# Fitting an antibody Fv to a RelE/ParE family toxin

This site asks a binder to cover greasy side chains while accommodating the acids and bases scattered among them, and burying a charge without a partner is costly. The target is a bacterial RelE/ParE family toxin from a type II toxin-antitoxin system, and the surface in question is largely helical. All structures and outcomes here come from a prediction model, with no assay behind them.

Target: MAEVSIRFHPLAAEEAEAARSWYFQRNASLSDAFLQELDVAVRNIAEGPERWPSFHSRFRRYLLRRFPFSVVYRSKGAVIEVLAVAHHRRKPGYWRDR

Starting Fv: VH: QVQLQESGPGLVKPSETLSLTCTVSGGKINREIERWTWIRQSPGKGLEWIGHITYSGSTNYNPSLKSRLTISIDTSKTQFSLKLSSVTAADTAIYYCVRSFNAYSYLIWGQGTMVTVSS VL: DIQMTQSPSSLSASVGDRVTITCQASQDIDDYLNWYQQKPGKAPKLLIYDASNLHTGVPSRFSGSGSGTDFTFTISSLQPEDIATYFCQHYDDTRAAFGGGTKVEIK

Modelled complex:
Amino acid sequence: MAEVSIRFHPLAAEEAEAARSWYFQRNASLSDAFLQELDVAVRNIAEGPERWPSFHSRFRRYLLRRFPFSVVYRSKGAVIEVLAVAHHRRKPGYWRDR
Amino acid sequence: QVQLQESGPGLVKPSETLSLTCTVSGGKINREIERWTWIRQSPGKGLEWIGHITYSGSTNYNPSLKSRLTISIDTSKTQFSLKLSSVTAADTAIYYCVRSFNAYSYLIWGQGTMVTVSS
Amino acid sequence: DIQMTQSPSSLSASVGDRVTITCQASQDIDDYLNWYQQKPGKAPKLLIYDASNLHTGVPSRFSGSGSGTDFTFTISSLQPEDIATYFCQHYDDTRAAFGGGTKVEIK
């Protein structure tokens, strides 16, 4: 099966880096674990983008297991756009206009 | 905090190989979503994306440089490198190493190192 | 392969002037185009992403527009701190291409 392409929205990439940096300041092992779960999330989304729950109509959400973050994405042709790496305390749908 | 530092000779003779290393500190090279990237900037061409490499060794190169270009990675030393063969004065530039997500979100830049190609 | 043609290569304007910079892509790139500001001796700083969206903390005098092949970057009222070189950048999942840059100076 052909792999889909993953595109990180610039603000989603910044959210991921901000989370990584926050965890690193607490414990470097948490930072590594966060990035590992994010990497797994991106791979799982790429392998089966339609497997994960619909979220706010035309978006989908992948929940990280150990961290209070979701990867919010949508399909745009052959490209999967990651719109947010969203902390669960953020306002729902803040990323909709991205 | 992840930091990137370029190192290598500042002067390279024409027709020789330019070789640079980027050392990554405060983090690891172990995630496939990261792109370990080289970008250069010269007075004649401005900013130019050179290429990148992933943790697994997958590379993408600027087509204009591809025939002369090798990017490699050493995850155990947390380093990645650039080799550009058969250099000319047109390769004189400041070379930056950059950590990005995918090919295009340039989040962390090195300080840059000037490379001059001159006889 | 995608080529970005940026114009002008340099310009000189007075404080308060409206400044316009353009980029043309060699083929349709949808809205996958960023604008960067670079001050001497510094790494480039993202100003506008995906053609028209202002990056966090960027003053509202900066704006971008366009899609497809023709893109415009505007400074509505040029300030002394805006002296810099500005670059457009096309990107996709495998590569990026920069425009040639526009050096902006104050008269």
């Amino acid at each position: 099966m052909a792999e889909v392409s993953i595109r990180f929205h610039p603000l989603a990439a910044e959210e991921a880096e901000a989370a990584r940096s926050w965890y690193f300041q607490r414990n470097a092992s948490l930072s590594d674990a966060f990035l590992q779960e994010l990497d797994v999330a991106v791979r799982n989304i790429a392998e089966g983008p339609e497997r994960w729950p619909s979220f706010h109509s035309r978006f989908r959400r992948y929940l990280l297991r150990r961290f209070p973050f979701s990867v919010v994405y949508r399909s745009k042709g052959a490209v999967i756009e990651v719109l947010a790496v969203a902390h669960h305390r953020r306002k729902p749908g803040y990323w909709r206009d991205r | 905090q992840v930091q990137l530092q370029e190192s290598g000779p500042g002067l390279v003779k024409p027709s020789e190989t330019l070789s640079l290393t980027c050392t990554v500190s405060g983090g690891k090279i172990n995630r496939e979503i990261e792109r370990w990237t080289w970008i250069r900037q010269s007075p004649g061409k401005g900013l130019e994306w050179i290429g990148h490499i992933t943790y697994s060794g997958s590379t993408n190169y600027n087509p204009s440089l591809k025939s002369r270009l090798t990017i490699s990675i050493d995850t155990s030393k947390t380093q990645f490198s650039l080799k550009l063969s058969s250099v000319t004065a047109a390769d004189t530039a400041i070379y930056y190493c950059v950590r990005s997500f995918n090919a295009y979100s340039y989040l962390i830049w090195g300080q840059g190192t000037m490379v001059t190609v001159s006889s | 392969d995608i080529q970005m043609t940026q114009s002008p290569s340099s310009l000189s304007a007075s404080v308060g002037d409206r400044v316009t910079i353009t980029c043309q892509a060699s083929q349709d790139i949808d809205d996958y185009l960023n604008w960067y500001q670079q001050k001497p001796g510094k790494a480039p700083k993202l100003l506008i992403y995906d053609a028209s969206n202002l990056h966090t903390g960027v003053p509202s005098r900066f704006s971008g527009s366009g899609s497809g092949t023709d893109f415009t970057f505007t400074i509505s009222s040029l300030q002394p701190e805006d002296i810099a070189t500005y670059f457009c950048q096309h990107y996709d999942d495998t590569r990026a291409a920069f425009g040639g840059g526009t050096k902006v100076e104050i008269k």

HC and LC mark the antibody's heavy and light chains, each numbered sequentially. Every mutant is made from and compared with the baseline, meaning the best design so far.

## CDR-H1 and the helical face

The mutant with HC G26D, I29H and R31Y is a far better predicted binder than the starting Fv. All three lie in CDR-H1. HC G26 only grazes target F24, whereas the aspartate rests against it and forms a salt bridge with target R20, despite the nearby negative charge of target E17. The histidine also reaches R20, where the isoleucine had no steady partner.

HC Y31 keeps the arginine's hydrogen bond to the target D32 backbone and lies across target L35, Q36 and D39, a stretch that plausibly suits a flat ring with a polar tip. The credit cannot be divided, and all three mutations enter the baseline.

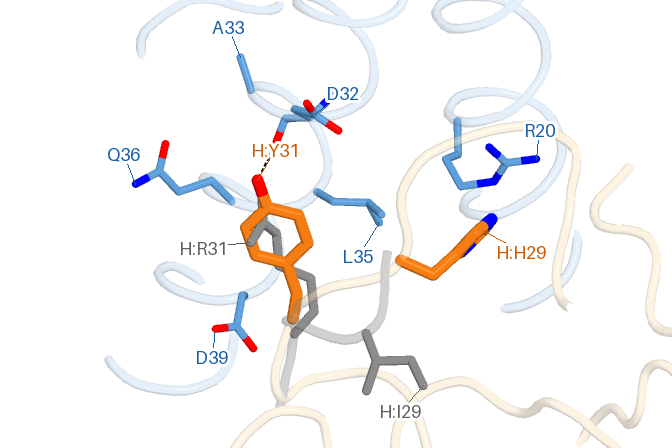
HC R31Y and I29H near target R20, D32, L35, Q36 and D39, with old side chains gray, new ones orange and target residues blue. Only one of the repeated predictions is pictured each time, with dashes for its possible hydrogen bonds; a bond that most other predictions lack is treated as absent in the text.

Combining HC Y31M with LC D50M and D93L makes binding far less likely, by the model, which cannot place this mutant reliably. Methionine lacks the ring and hydroxyl of HC Y31, and leucine cannot reproduce the hydrogen bond from LC D93 to target S5. Removing LC D50 might ease repulsion from target E81, but no net benefit shows.

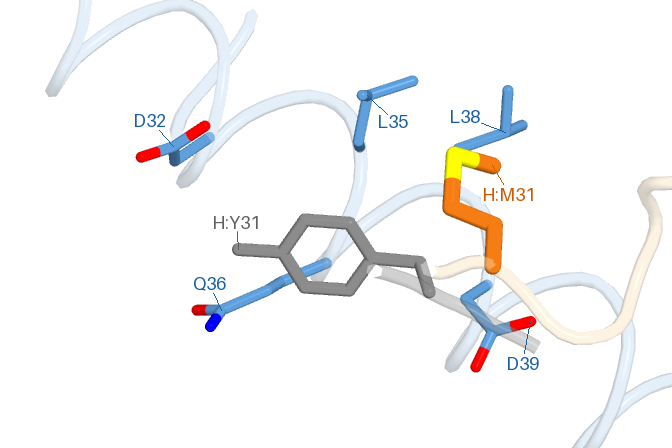
HC Y31M with target D32, L35, Q36, L38 and D39.

HC I33T with LC Y91F gives a much poorer predicted binder. The isoleucine sits against target F8, L38, D39 and V42, with its backbone hydrogen-bonded to D39, while the smaller, more polar threonine just brushes V42. LC 91 is marginal with either ring, so lost hydrophobic contact at HC 33 is the likelier cause.

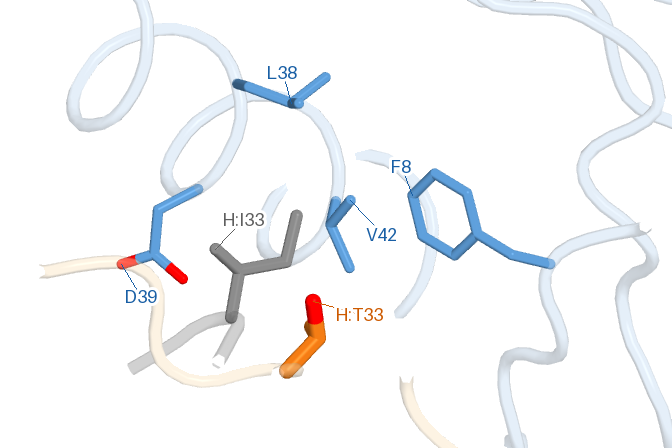
HC I33T with target F8, L38, D39 and V42.

## CDR-H3 and the light-chain edge

With HC R99W, HC Y106G and LC D93T, the Fv is less likely to bind, by the model. In CDR-H3, tryptophan still touches target E17 but cannot replace the arginine's salt bridge. Glycine gives up most of the tyrosine's coverage of target P10, A13 and E14. The LC threonine trades a hydrogen bond with target S5 for contact with R7.

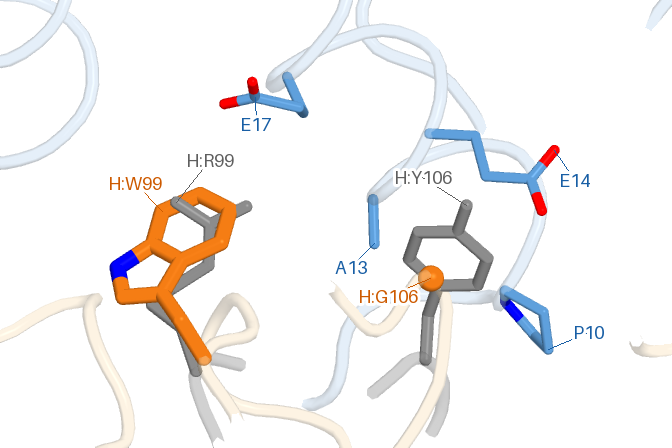
HC Y106G and R99W with target P10, A13, E14 and E17.

HC Y106F plus LC Y32E is a poorer predicted binder. The glutamate, in CDR-L1, forms a salt bridge with target R7, where the tyrosine leaned on R7 and K76. However, HC F106 has no lasting target contact, which hints that the missing hydroxyl helps position the ring. A new salt bridge does not guarantee a net gain.

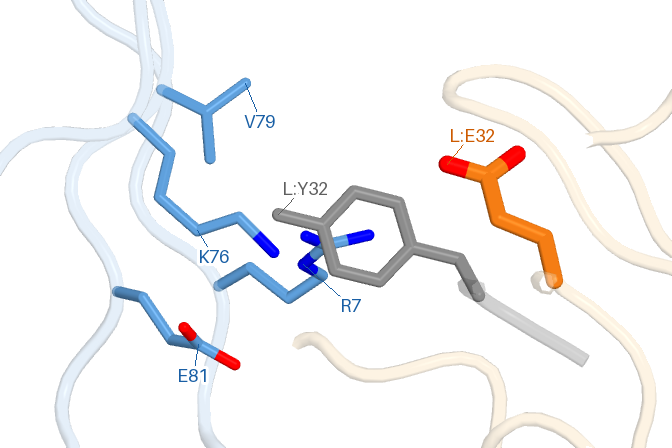
LC Y32E with target R7, K76, V79 and E81.

LC D30T and D93S together make binding less likely, by the model. The aspartates supply a salt bridge to target K76 and a hydrogen bond to target S5, and neither small, neutral replacement finds a steady partner. Losing those polar links may explain the drop.

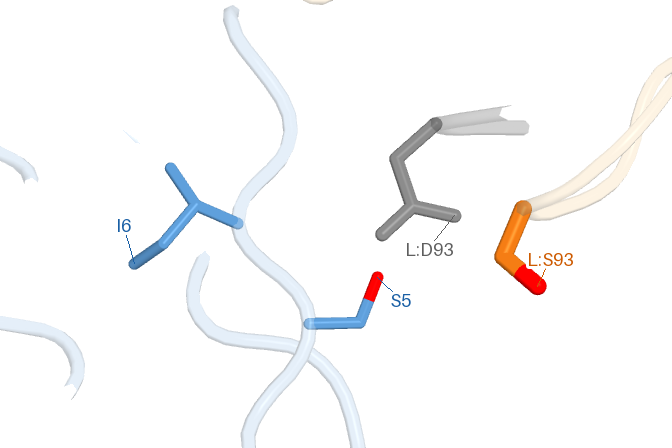
LC D93S with target S5 and I6.

## HC 31 and its neighbours

Pairing HC Y31W with LC Y32K yields a poorer predicted binder, and the Fv shifts on the target. The tryptophan reaches target F8, A16 and L38 and hydrogen-bonds to D39, but gives up D32 and Q36. Its bulk may force the rearrangement. The lysine loses the tyrosine's contacts with target R7 and K76, both of which share its charge.

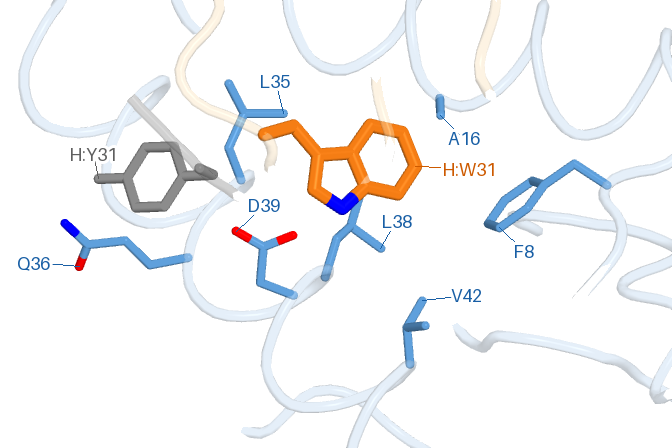
HC Y31W with target F8, A16, L35, L38 and D39.

The mutant carrying HC Y31N, HC R99N and LC Y32W is far less likely to bind, by the model. Of the tyrosine's partners, HC N31 keeps only target D39, and HC N99 loses the salt bridge to target E17. The LC tryptophan retains target R7 but not K76. Shortening the two HC side chains probably costs the most.

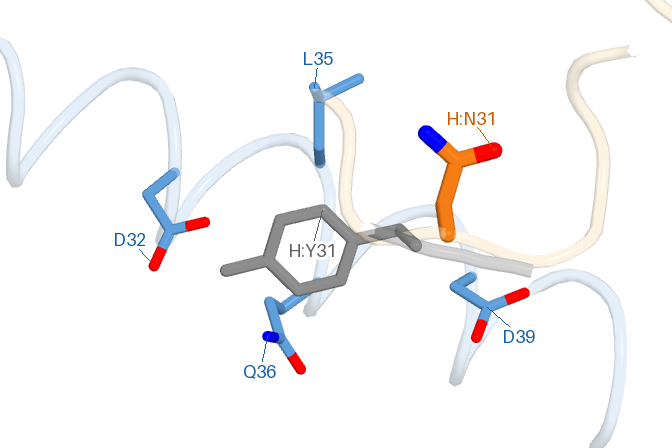
HC Y31N with target D32, L35, Q36 and D39.

HC K28T, HC Y31L and LC Y49S produce a much poorer predicted binder. The threonine hydrogen-bonds to target D32, which the lysine simply rested against, but leucine covers only target L35 and D39. LC Y49, a framework residue, spans target H9, P10 and L11, while serine reaches just P10. Both lost rings mean less surface covered.

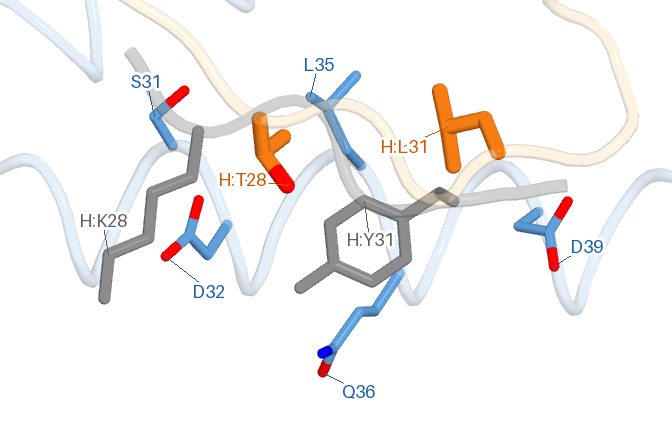
HC Y31L and K28T with target S31, D32, L35, Q36 and D39.

By the model, HC I33G with LC Y49K and D50T is far less likely to bind, and no dependable complex emerges. Glycine removes the side chain that met target L38 and V42, lysine puts a charge where a ring covered target P10 and L11, and threonine alters the neighbouring P10 contact. The damage could come from either chain.

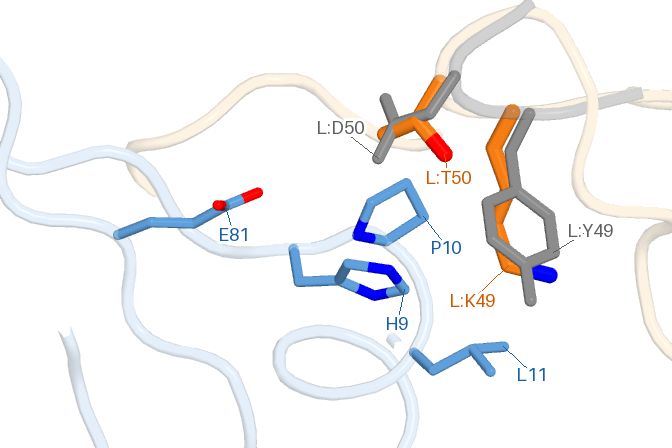
LC Y49K and D50T, laid onto the baseline pose, with target H9, P10, L11 and E81.

HC G27L plus E32K is a far poorer predicted binder, again without a trustworthy placement. The glycine only skims target F24, and the glutamate bonds to target D39 through its backbone, so lost side-chain contacts explain little. The loop may need glycine's flexibility, or may not tolerate the charge reversal.

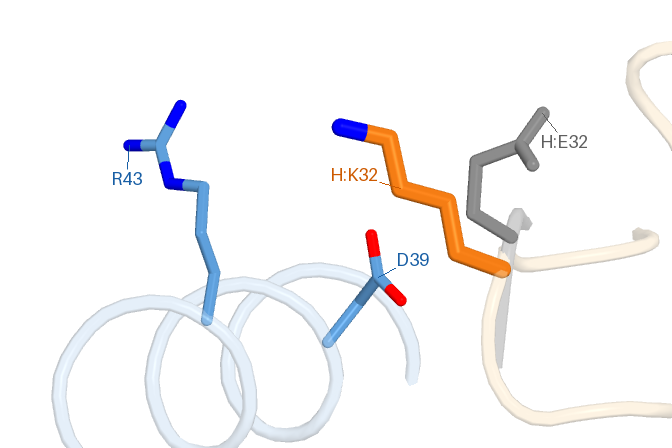
HC E32K with target D39 and R43.

## Around target F8, P10 and A13

HC F101T with N102L leaves the Fv far less likely to bind, by the model. The phenylalanine lies against target A13, A16, E17 and L35, where the small alanines presumably leave room for a ring. Threonine hardly reaches the surface. Leucine keeps the asparagine's contact with target I6 and makes a backbone hydrogen bond with F8, so HC 101 is the stronger suspect.

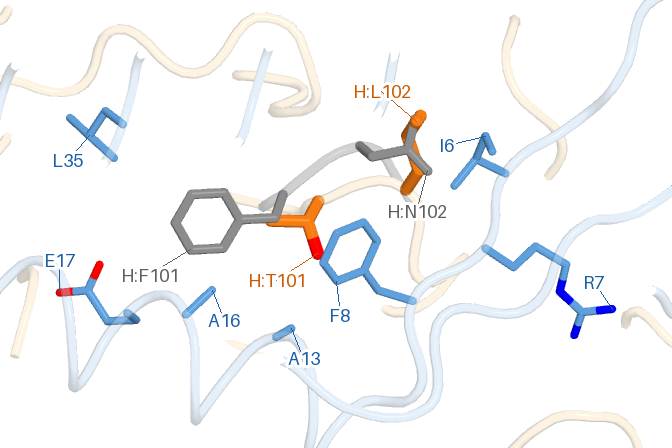
HC F101T and N102L with target I6, F8, A13, A16, E17 and L35.

A mutant with HC K28H, HC F101W and LC Y32W is a poorer predicted binder. HC W101 keeps the phenylalanine's partners, adds target L38 and hydrogen-bonds to the A13 backbone. The histidine moves from target D32 to F24, the LC tryptophan swaps target K76 for E81, and HC E32 loses its bond to target D39. These contacts give no clear reason for the decline.

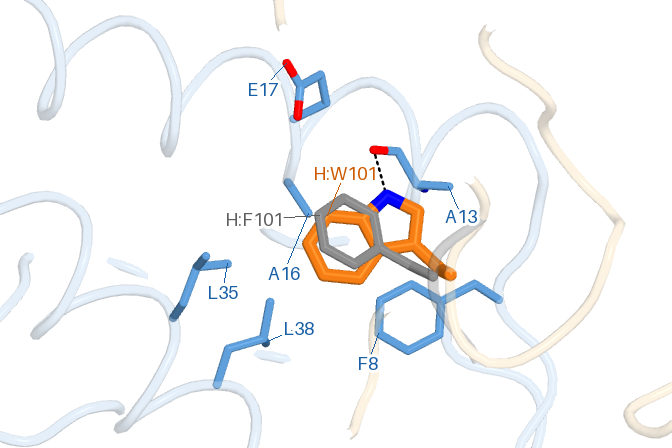
HC F101W with target F8, A13, A16, E17, L35 and L38.

LC Y32D with H55F is a better predicted binder, and both mutations join the baseline. In CDR-L2, the histidine hydrogen-bonds to target E14, whereas the phenylalanine spreads over target P10, L11 and E14. The aspartate only grazes target R7, contributing less contact than the tyrosine. Covering the nonpolar proline and leucine is the likelier source of the gain, though neither mutation is tested alone.

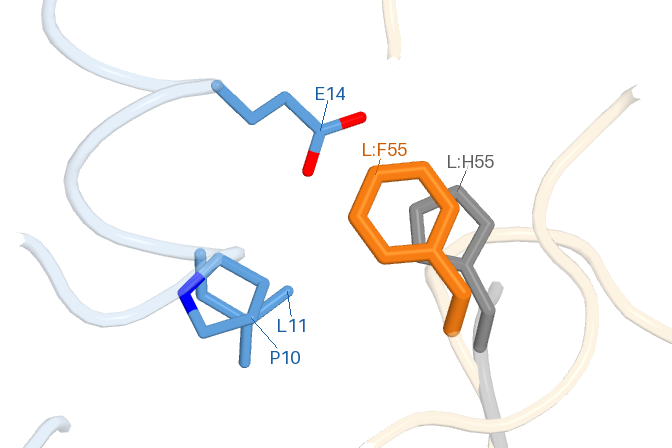
LC H55F with target P10, L11 and E14.

## Target R20, R7 and the length of CDR-H1

HC D26G, HC Y31S and LC D32Y make binding much less likely, by the model. Glycine keeps the backbone hydrogen bond to target R20 but loses the salt bridge and the F24 contact, and serine touches only target D39. The restored LC tyrosine rests on target R7 again, which evidently does not compensate.

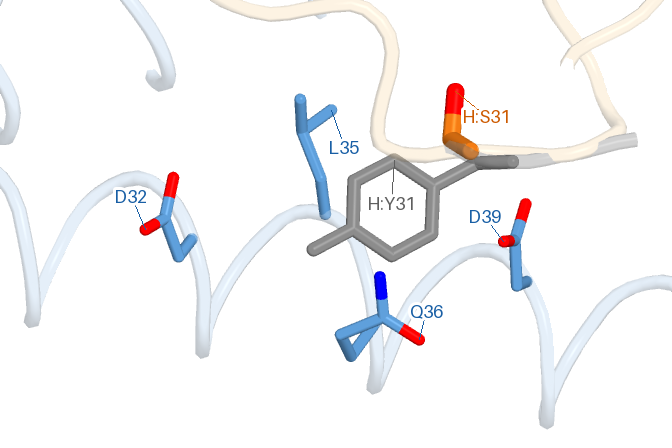
HC Y31S with target D32, L35, Q36 and D39.

The combination of HC D26F, R99M and N102I is a far poorer predicted binder, with no convincing docking. Neutral side chains cannot form the salt bridges to target R20 and E17. The branched isoleucine might also disturb the backbone pairing between HC 102 and target F8.

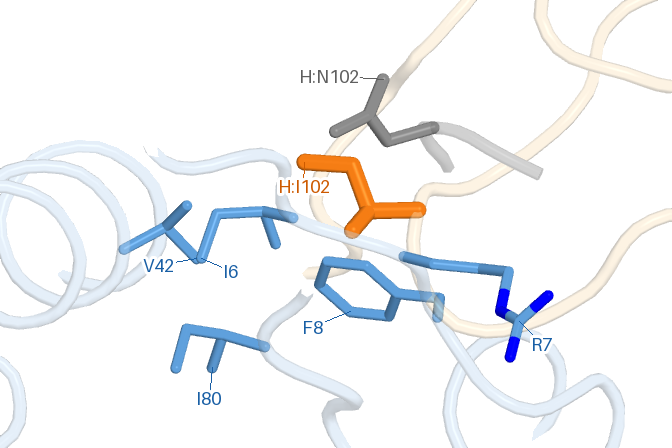
HC N102I, laid onto the baseline pose, with target I6, R7, F8, V42 and I80.

HC R35Y with LC D32R is about as likely to bind as the baseline, by the model, so the baseline stays. Neither residue at HC 35 engages the target steadily, and the LC arginine loses only a faint touch on target R7. Tolerating a charge reversal suggests that LC D32 contributes little by itself.

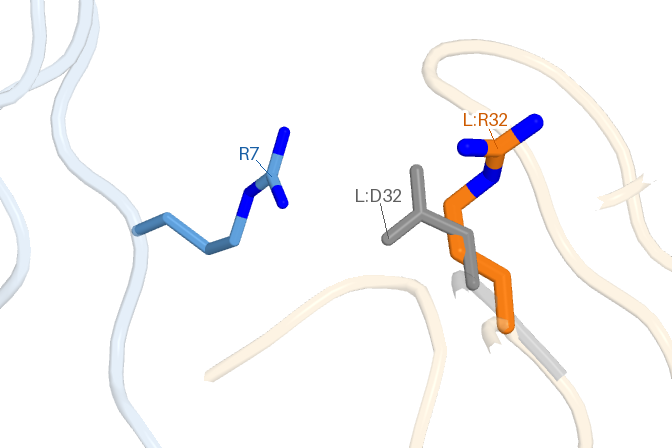
LC D32R with target R7.

HC E32D, E34L and R35Y together give a better predicted binder and become the baseline. The direct contacts do not explain why. HC 32 goes from a backbone hydrogen bond with target D39 to a glancing touch, HC 34 skims target L35 either way, and HC 35 still has no steady partner. Nearby, HC H29 gains a hydrogen bond to target R20, so the loop may be settling differently.

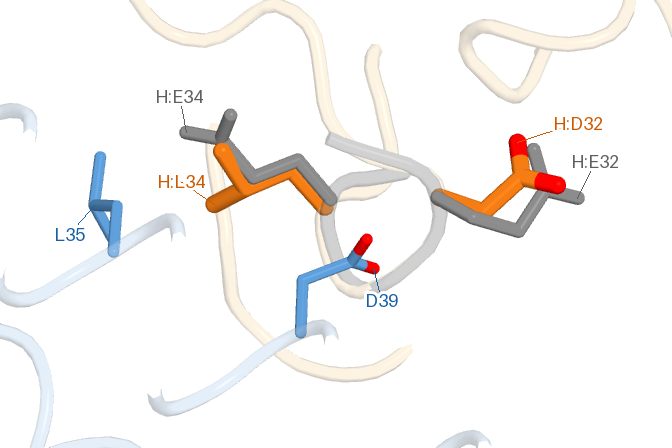
HC E32D and E34L with target L35 and D39.

## What this target wants from a binder

That last mutant is the best overall, a far better predicted binder than the start, with a confidently modelled interface. It carries HC G26D, I29H, R31Y, E32D, E34L and R35Y, plus LC Y32D and H55F.

Final Fv: VH: QVQLQESGPGLVKPSETLSLTCTVSDGKHNYDILYWTWIRQSPGKGLEWIGHITYSGSTNYNPSLKSRLTISIDTSKTQFSLKLSSVTAADTAIYYCVRSFNAYSYLIWGQGTMVTVSS VL: DIQMTQSPSSLSASVGDRVTITCQASQDIDDDLNWYQQKPGKAPKLLIYDASNLFTGVPSRFSGSGSGTDFTFTISSLQPEDIATYFCQHYDDTRAAFGGGTKVEIK

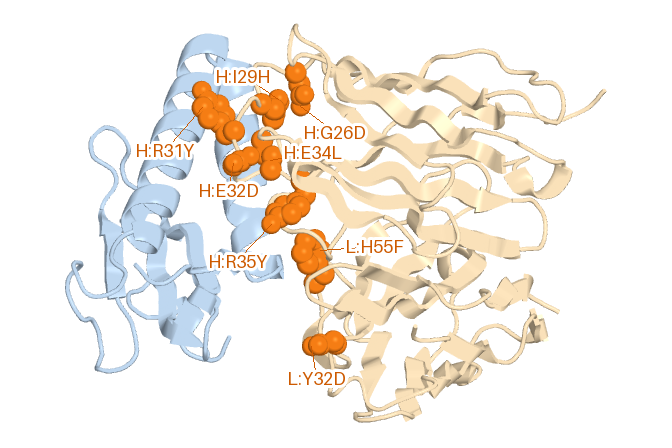
The final complex, with the target pale blue, the Fv pale orange and side chains that differ from the start as orange spheres.

Since every mutant combines mutations, preferences at single positions remain inferences. The predictions favor rings and aliphatic bulk on the target's nonpolar patches: tyrosine at HC 31 across target L35, Q36 and D39, isoleucine at HC 33 against target L38 and V42, and phenylalanine at HC 101 over target A13 and A16. Target P10 and L11 are best served by aromatics at LC 49 and 55.

Around those patches, the predictions favor matched polar groups, with aspartate at HC 26 and histidine at HC 29 facing target R20, and arginine at HC 99 facing target E17. They also support keeping HC Y106 and the aspartates at LC 30 and 93, while LC 32 looks more forgiving.

The changes to avoid, by the model, are shrinking the hydrophobic anchors, neutralizing the salt bridges and assuming that a bigger ring is better, since no mutant with tryptophan at HC 31 or 101 improves on its baseline.